# Minibinder swaps against a bacterial IS200-like transposase domain

The binder covered a face of a bacterial transposase IS200-like domain-containing protein where a helix ran beside a set of strands. Leucine, valine and phenylalanine side chains lay on this surface among charged glutamates, lysines and arginines.

Target sequence: MEHNERLVKRRSIRLKEYDYSRTGAYFLTICTHRRQCLLGAMVDGRVILSSIGKIVVEEWLRSAEVRKEIELDTFVIMPNHLHGIVAIHGGEGEIVSNCLEAGRRTIKPKTIGSFVSGFKAAATVRANELRGTHGKSIWQRNYYEHIIRSEKELNRIREYIENNPLRWQIDRENPDRKTSQARSTIEEDDLYPWED

Starting minibinder, 79 residues: MTLDAFRKNRSAVIRLFLVLIRQGASLQQADRDDDIRLLDRMERALEARFRRYPGDKEAGEPARRVLAAFREFRRRLRQ

In silico complex, binder last:
Amino acid sequence: MEHNERLVKRRSIRLKEYDYSRTGAYFLTICTHRRQCLLGAMVDGRVILSSIGKIVVEEWLRSAEVRKEIELDTFVIMPNHLHGIVAIHGGEGEIVSNCLEAGRRTIKPKTIGSFVSGFKAAATVRANELRGTHGKSIWQRNYYEHIIRSEKELNRIREYIENNPLRWQIDRENPDRKTSQARSTIEEDDLYPWED
Amino acid sequence: MTLDAFRKNRSAVIRLFLVLIRQGASLQQADRDDDIRLLDRMERALEARFRRYPGDKEAGEPARRVLAAFREFRRRLRQ
């Protein structure tokens, strides 16, 4: 009975107190608005960061530092997008304070979406200050996310990210990419290696 | 994949640090204000990662070596 009680307590605590539906490691792709090469240029197999690209790296690192539930893995900044692996630990053991105006509690979940939104907003503010623009987005509205399900998949995705500068010529996000003219199916050329 | 399995993967720590060194190597001039600010943020990120796992000698020792290498890299960029 005591062994079963301990297992039940563990499951009950994990299910009741934290939103584990978003816990895990994620592969992200975040593209610039209209895939403009705002972040830098590819020179001899390396990305030379623009001033906006430097801001993007700074805010990527800062956004993870200010959020204790976030842990960064590898990432790459390409001329018009970034890839990164981000782990989310199940809420920092705390229910976030709610808005008191309505007299009701609203729990704000710590999600990958809120991380991406905060990162995009911070980078946009600084990029617009640099360019002297107001209210202009530097990002596409949406982003790609993929939940990483195994250590083998994690290492395959890490390899993809780290080789990304070498494959820019055929990169699905490169507006000048080389494509086979004999192929009729775009989906296979546009898939990540872990997509079927 | 559990977060425990992710944290036990020591290469994650080293891979992040190697990314930061690679990005720093792409800087045009280390004496520009935006280059200096980025390098400062990169160093802070390496320090924060090390502090997150203070008792983990296997993860901590590689991170200390990469941090030292990054500091030497920064020093050489100014010369």

Every structure and every effect on binding described here was predicted by computation, not measured. Each variant was made from, and compared with, the best design up to that point, called the working design. Swapped residues always belong to the binder, and the residues they touched belong to the target.

1. Alanine 59, in the fourth helix and without steady target contact, was changed to glutamate. The swap was computed to be unfavorable and was dropped. Glu59 found no partner either. Elsewhere, binder Met42 gained contact with target Leu61, while binder Asp34 and Arg52 lost their respective hydrogen bonds to target Ser51 and the Ile70 backbone. Nothing at position 59 itself explained the result.

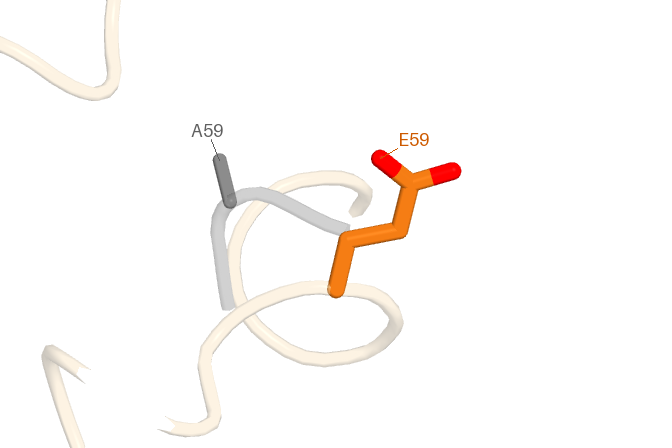
Alanine 59 to glutamate, with the old side chain gray and the new one orange; target residues, blue in close-ups, were too distant to draw. Dashes in these pictures mark polar contacts in a single prediction; the text counts only contacts that most of the models share.

2. Two swaps came together in the third helix: leucine 38 to lysine and arginine 44 to isoleucine. Leu38 had rested against target Lys54, Val57 and Glu58, and Arg44 had formed a salt bridge with Glu65. The pair was computed to be strongly unfavorable, and the binder could no longer be placed reliably. A positive charge beside target Val57 and Lys54 may have been costly, as may the removal of the bridging arginine.

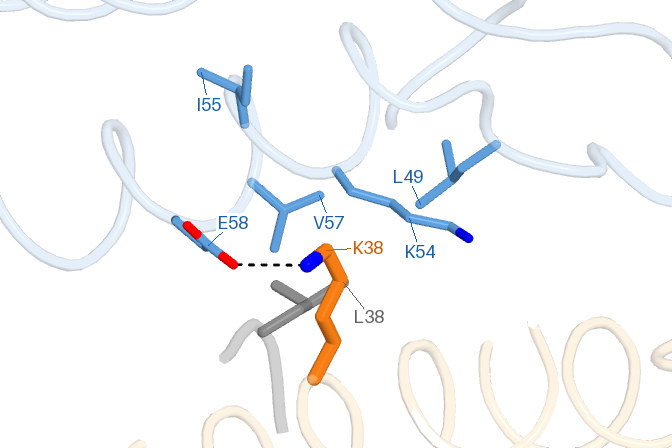
Leucine 38 to lysine, near target Lys54, Val57 and Glu58.

3. Leucine 27, a loop residue lying against target Lys54, was changed to glutamate. The computed effect was very unfavorable. Glu27 made no lasting contact, despite having a charge that could pair with lysine. Binder Val19 also came away from target Thr74 and Phe75, and binder Leu20 from Leu61, suggesting that the loop swap unsettled the second helix.

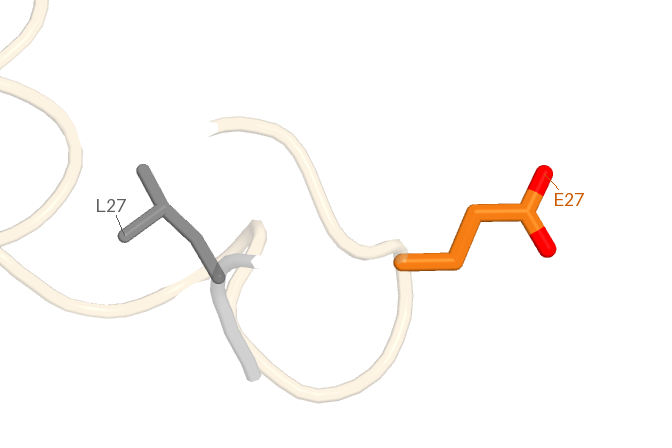
Leucine 27 to glutamate, with no target residue near enough to draw.

4. This variant changed leucine 3 to tyrosine and aspartate 34 to serine. Leu3, in the first helix, had touched target Thr23 and His89. Asp34, in the third, had hydrogen-bonded to Ser51 and formed a close salt bridge with Lys54. Together the swaps were computed to be unfavorable. Tyr3 hydrogen-bonded to target Glu71 and lay against Ala87 and His89, but Ser34 only grazed Lys54 and Glu58. Losing the aspartate's bonds may have outweighed anything the tyrosine added.

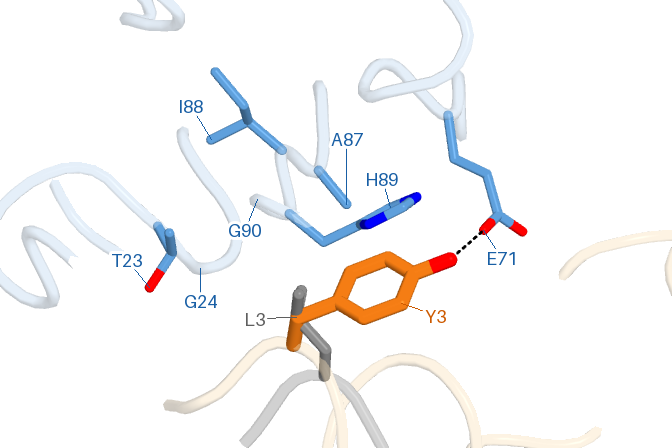
Leucine 3 to tyrosine, among target Thr23, Glu71, Ala87 and His89.

5. Leucine 38 to glutamine was paired with arginine 44 to isoleucine, replacing the side chain that covered target Lys54, Val57 and Glu58 and the one that bridged to Glu65. The result was computed to be highly unfavorable, with no dependable binding position. Glutamine is neutral, so added positive charge could not account for both position 38 variants. Both had given up a hydrophobic leucine and Arg44, and either loss could have been responsible.

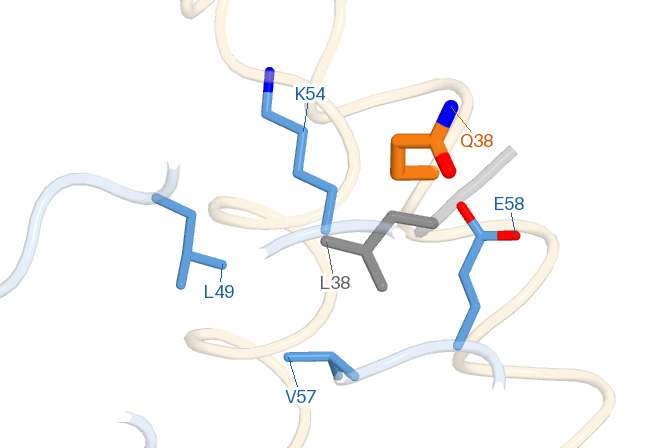
Leucine 38 to glutamine, overlaid on the earlier pose beside target Lys54, Val57 and Glu58.

6. In the second helix, leucine 20, which sat against target Leu61 and Phe75, was shortened to valine. This was computed to be about neutral, and the leucine stayed. Val20 only brushed Leu61, and binder Met1 lost contact with target Ile148. The leucine's full reach appeared to be dispensable.

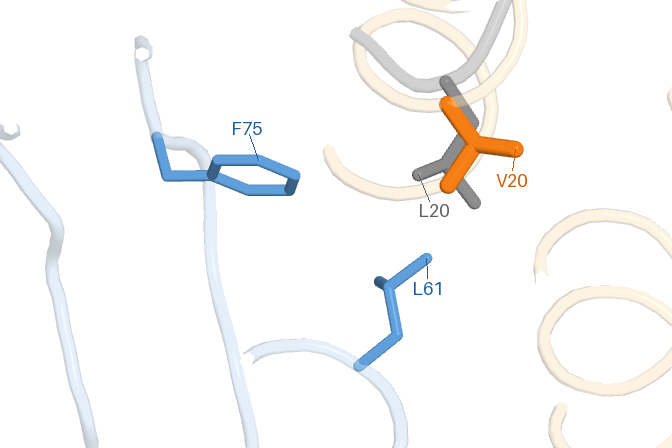
Leucine 20 to valine, facing target Leu61 and Phe75.

7. Aspartate 35 to leucine and arginine 37 to phenylalanine were made in the third helix. Asp35 had formed a salt bridge with target Lys54, while Arg37 had lain along Glu58 and paired with its charge, close to the positive Arg126. The combination was computed to be strongly unfavorable, leaving the binder's placement uncertain. Neither hydrophobic replacement could form a salt bridge, which probably suited this charged stretch poorly.

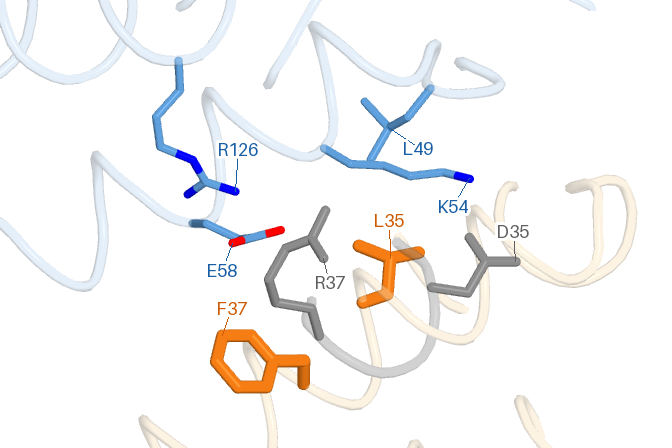
Arginine 37 to phenylalanine and aspartate 35 to leucine, overlaid on the earlier pose near target Lys54, Glu58 and Arg126.

8. Arginine 37 to alanine, made alone, removed both the pairing with target Glu58 and the like charge near Arg126. Its computed effect was heavily unfavorable, and no trustworthy arrangement of the complex emerged. The arginine's salt bridge and packing evidently mattered more than any repulsion it suffered.

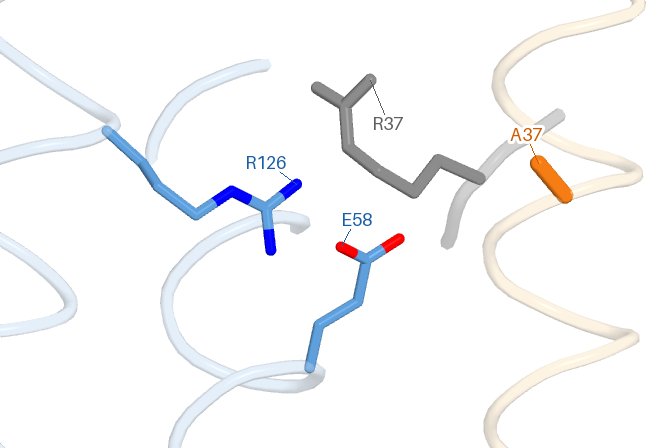
Arginine 37 to alanine, with target Glu58 and Arg126.

9. Arginine 32 to lysine accompanied arginine 49 to tyrosine, both in the third helix. Arg32 had sat near the like-charged target Lys54, and Arg49 had leaned on Glu71 in a salt bridge. This variant was computed to be very unfavorable and had no reliable binding position. Because lysine preserved the charge at position 32, the loss of charge at 49 was the likelier cause, though the swaps were not separated.

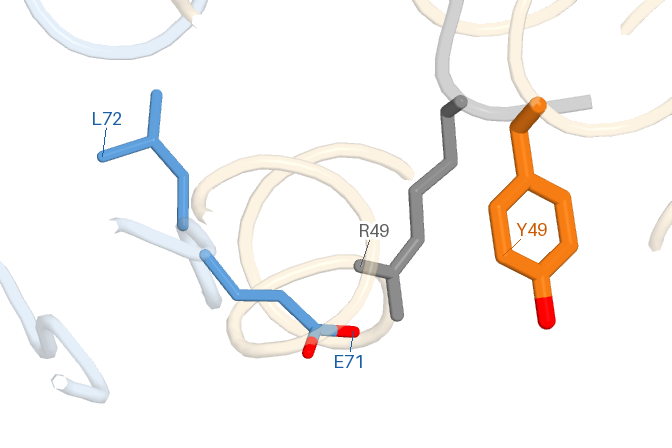
Arginine 49 to tyrosine, overlaid on the earlier pose beside target Glu71 and Leu72.

10. Alanine 12, at the start of the second helix and in faint contact with target Asp73 and Arg158, was changed to proline. The swap was computed to be favorable, and this variant became the working design. Pro12 only skimmed target Glu71, while binder Met1 left Ile148 and binder Arg15 lost its salt bridge to Glu162. These contacts did not explain the gain. Proline often suits the first turn of a helix and may have steadied the backbone.

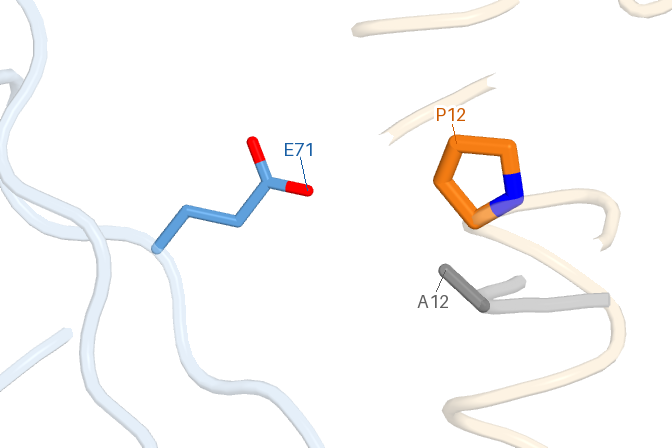
Alanine 12 to proline, near target Glu71.

11. Arginine 10 to proline was combined with arginine 41 to valine. Arg10, in a loop, had no steady partner, whereas Arg41, in the third helix, had stretched across target Glu58, Leu61 and Arg62 and bridged to Glu65. The computed outcome was essentially unchanged, so neither swap was kept. Val41 still touched Glu58 and Leu61, binder Ala5 met target Glu151, and binder Arg49 lost its packing against Glu71. The packing that valine retained may have been enough at position 41.

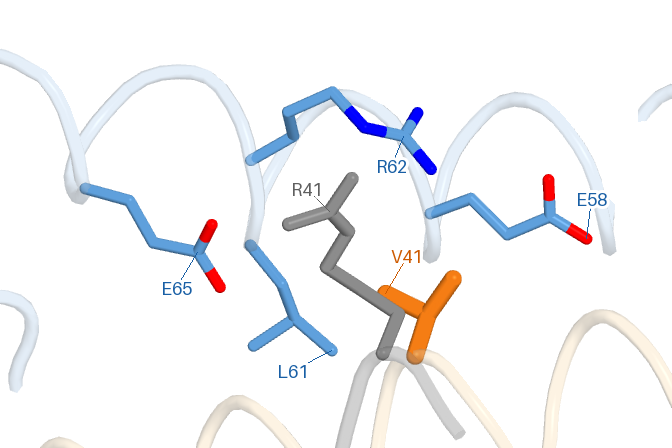
Arginine 41 to valine, with target Glu58, Leu61, Arg62 and Glu65.

12. Aspartate 34, hydrogen-bonded to target Ser51 and salt-bridged to Lys54, was changed to serine on its own. It was computed to be an unfavorable swap. Ser34 made only glancing contact with Lys54 and Glu58. Binder Leu27 settled against that lysine and binder Arg32 was no longer close to it, but these changes apparently did not make up for the aspartate's bonds. The same loss could have accounted for variant 4.

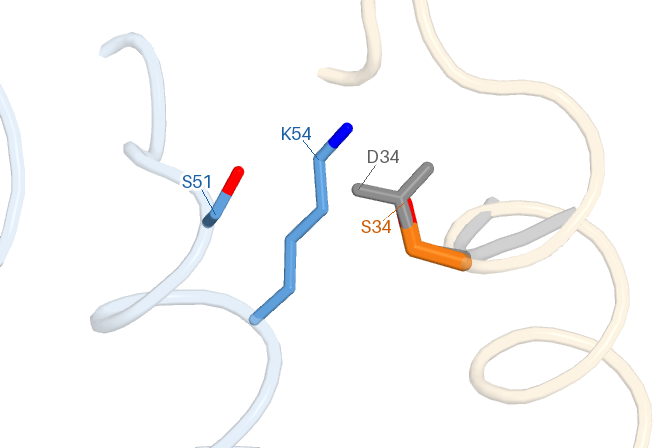
Aspartate 34 to serine, beside target Ser51 and Lys54.

13. Near the end of the third helix, the swaps were arginine 49 to histidine and arginine 52 to glutamine. Arg49 had paired with target Glu71 and hydrogen-bonded to the Leu72 backbone, and Arg52 had bonded to the backbone of Lys68 and Ile70. The pair was computed to be strongly unfavorable, and the binder's position became doubtful. The shorter, largely uncharged replacements probably could not sustain this network. As in variant 9, Arg49 was not tested alone.

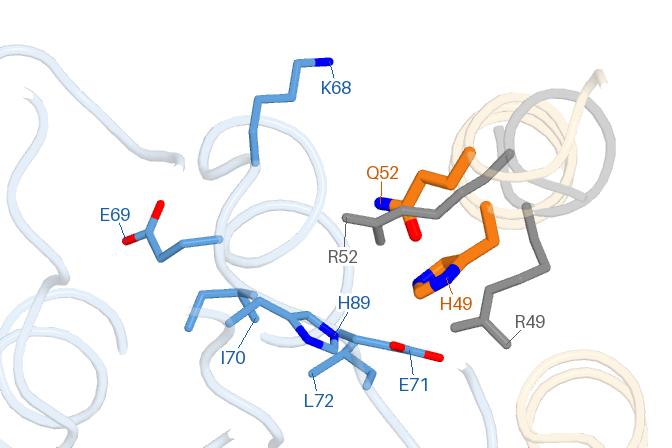
Arginine 52 to glutamine and arginine 49 to histidine, along target Lys68 through Leu72.

14. Alanine 45, in the third helix and just within reach of target Leu61, was enlarged to arginine. The change was computed to be highly unfavorable. Arg45 lay against Leu61, Arg62 and Glu65, hydrogen-bonded to the Leu61 backbone and formed a salt bridge with Glu65, and binder Arg41 gained a bridge to Glu58. However, the binder shifted, and its Arg37 and Leu38 lost their packing against target Glu58 and Val57, respectively. The bulky side chain seemed to win its contacts at the expense of more valuable ones.

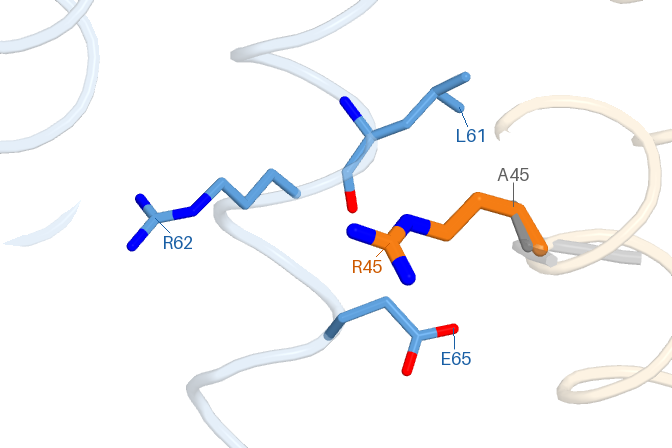
Alanine 45 to arginine, with target Leu61, Arg62 and Glu65.

15. Serine 26, in the second helix and hydrogen-bonded to the backbone of target Val47, was changed to asparagine. The swap was computed to make little difference and was not adopted. Asn26 kept the bond and also rested on Val47, while binder Leu27 gained contact with target Lys54. Either small polar side chain appeared to serve.

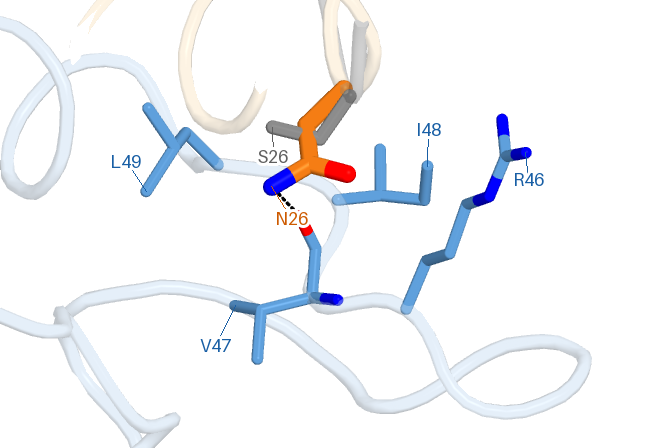
Serine 26 to asparagine, along target Arg46 through Leu49.

16. Glutamine 28 to leucine came with alanine 59 to glutamate. Gln28, in a loop, had lightly touched target Ile48, and Ala59 had no steady partner. The computed effect was roughly neutral, and the working design stood. Neither new residue held a target contact, consistent with positions outside the main interface. Why Glu59 carried a predicted cost in variant 1 but no evident one here was unclear.

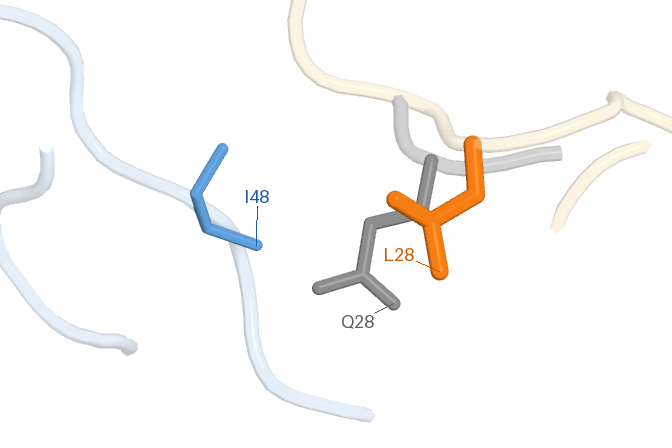
Glutamine 28 to leucine, near target Ile48.

17. Glutamine 23 to isoleucine, in the second helix, was paired with alanine 45 to serine. Gln23 had loosely touched target Leu49, Val57, Phe75 and Ile77, and Ala45 had grazed Leu61. The variant was computed to be favorable and became the working design. Ile23 nestled against Val57 and Phe75, and Ser45 against Leu61. As the binder shifted, its Arg10 gained a backbone hydrogen bond to target Arg158, its Pro12 met Glu71 and its Arg15 met Asp73. Binder Asp34 lost its bond to Ser51, and binder Tyr53 its packing against Glu71. Isoleucine plausibly matched the hydrophobic patch better than a polar amide, but neither swap could be credited alone.

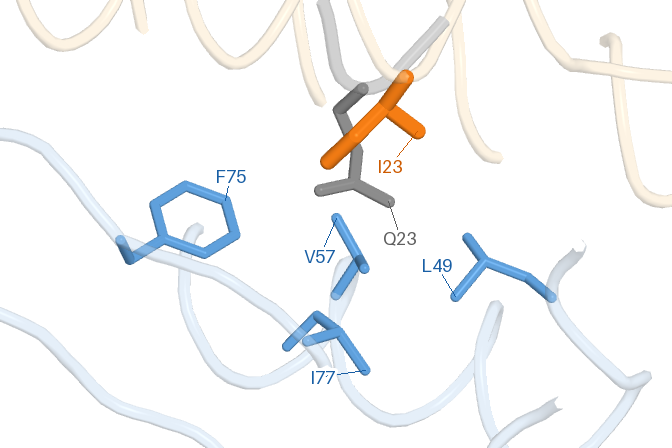
Glutamine 23 to isoleucine, among target Leu49, Val57, Phe75 and Ile77.

18. Arginine 10 to proline was combined with aspartate 35 to asparagine. Arg10 now lay against target Asn155 and had its backbone hydrogen bond to Arg158, while Asp35 bridged to Lys54. These swaps were computed to be very unfavorable. Pro10 scarcely reached Arg158, and Asn35 held Lys54 through a hydrogen bond instead of a salt bridge. The binder moved, its Leu16 leaving target Leu72 and its Arg37 losing both packing and salt bridge with Glu58. Pro10 had been tolerated in variant 11, which pointed toward the lost charge at position 35, but Arg10 had since acquired contacts and could also have mattered.

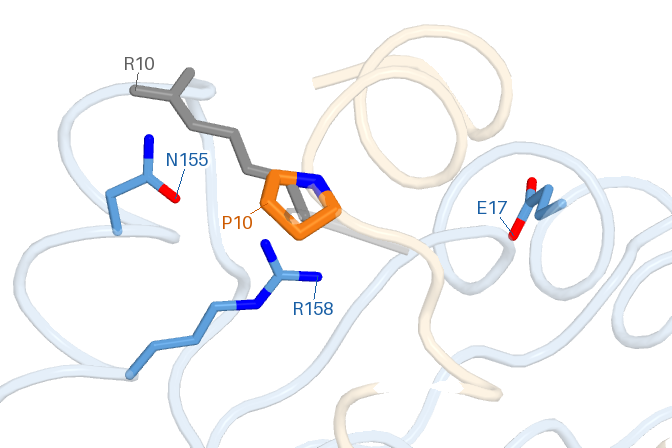
Arginine 10 to proline, near target Glu17, Asn155 and Arg158.

The best design was variant 17, which carried alanine 12 to proline, glutamine 23 to isoleucine and alanine 45 to serine. It was computed to be far more favorable than the starting design, and its interface was predicted with confidence.

Final sequence: MTLDAFRKNRSPVIRLFLVLIRIGASLQQADRDDDIRLLDRMERSLEARFRRYPGDKEAGEPARRVLAAFREFRRRLRQ

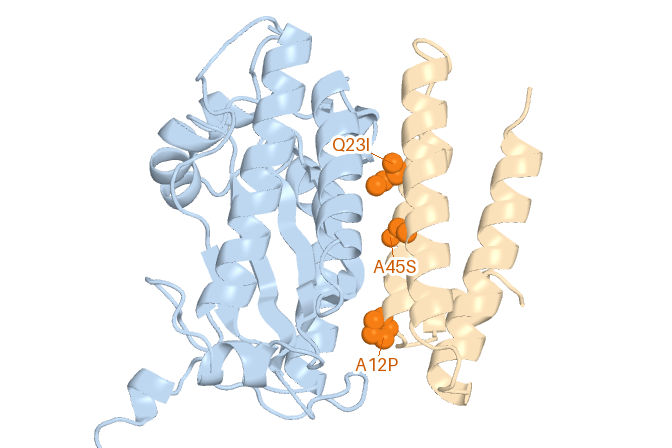
The whole final complex, with the target pale blue, the binder pale orange and the side chains that differ from the start as orange spheres.

The predictions favored a hydrophobic center bordered by matched charges. Binder Leu16, Val19, Leu20, Ile23, Leu38 and Met42 covered the patch around target Val57, Leu61, Leu72 and Phe75, with valine tolerated at position 20. Proline was favored at the start of the second helix, as was the combination of isoleucine at 23 and a small serine at 45.

Around that center, single swaps supported an arginine at binder position 37, facing target Glu58, and an aspartate at 34 near Lys54, although Asp34 was not among the final design's steady contacts. Paired swaps suggested, less firmly, keeping binder Leu38, Asp35 opposite target Lys54, and Arg49 and Arg52 beside target Glu71 and Lys68. Binder positions 26, 28 and 41 were more forgiving. The predictions argued against removing the charges at 34, 35, 37 or 49, placing glutamate at 27, or putting a bulky arginine at 45, even though it made new contacts.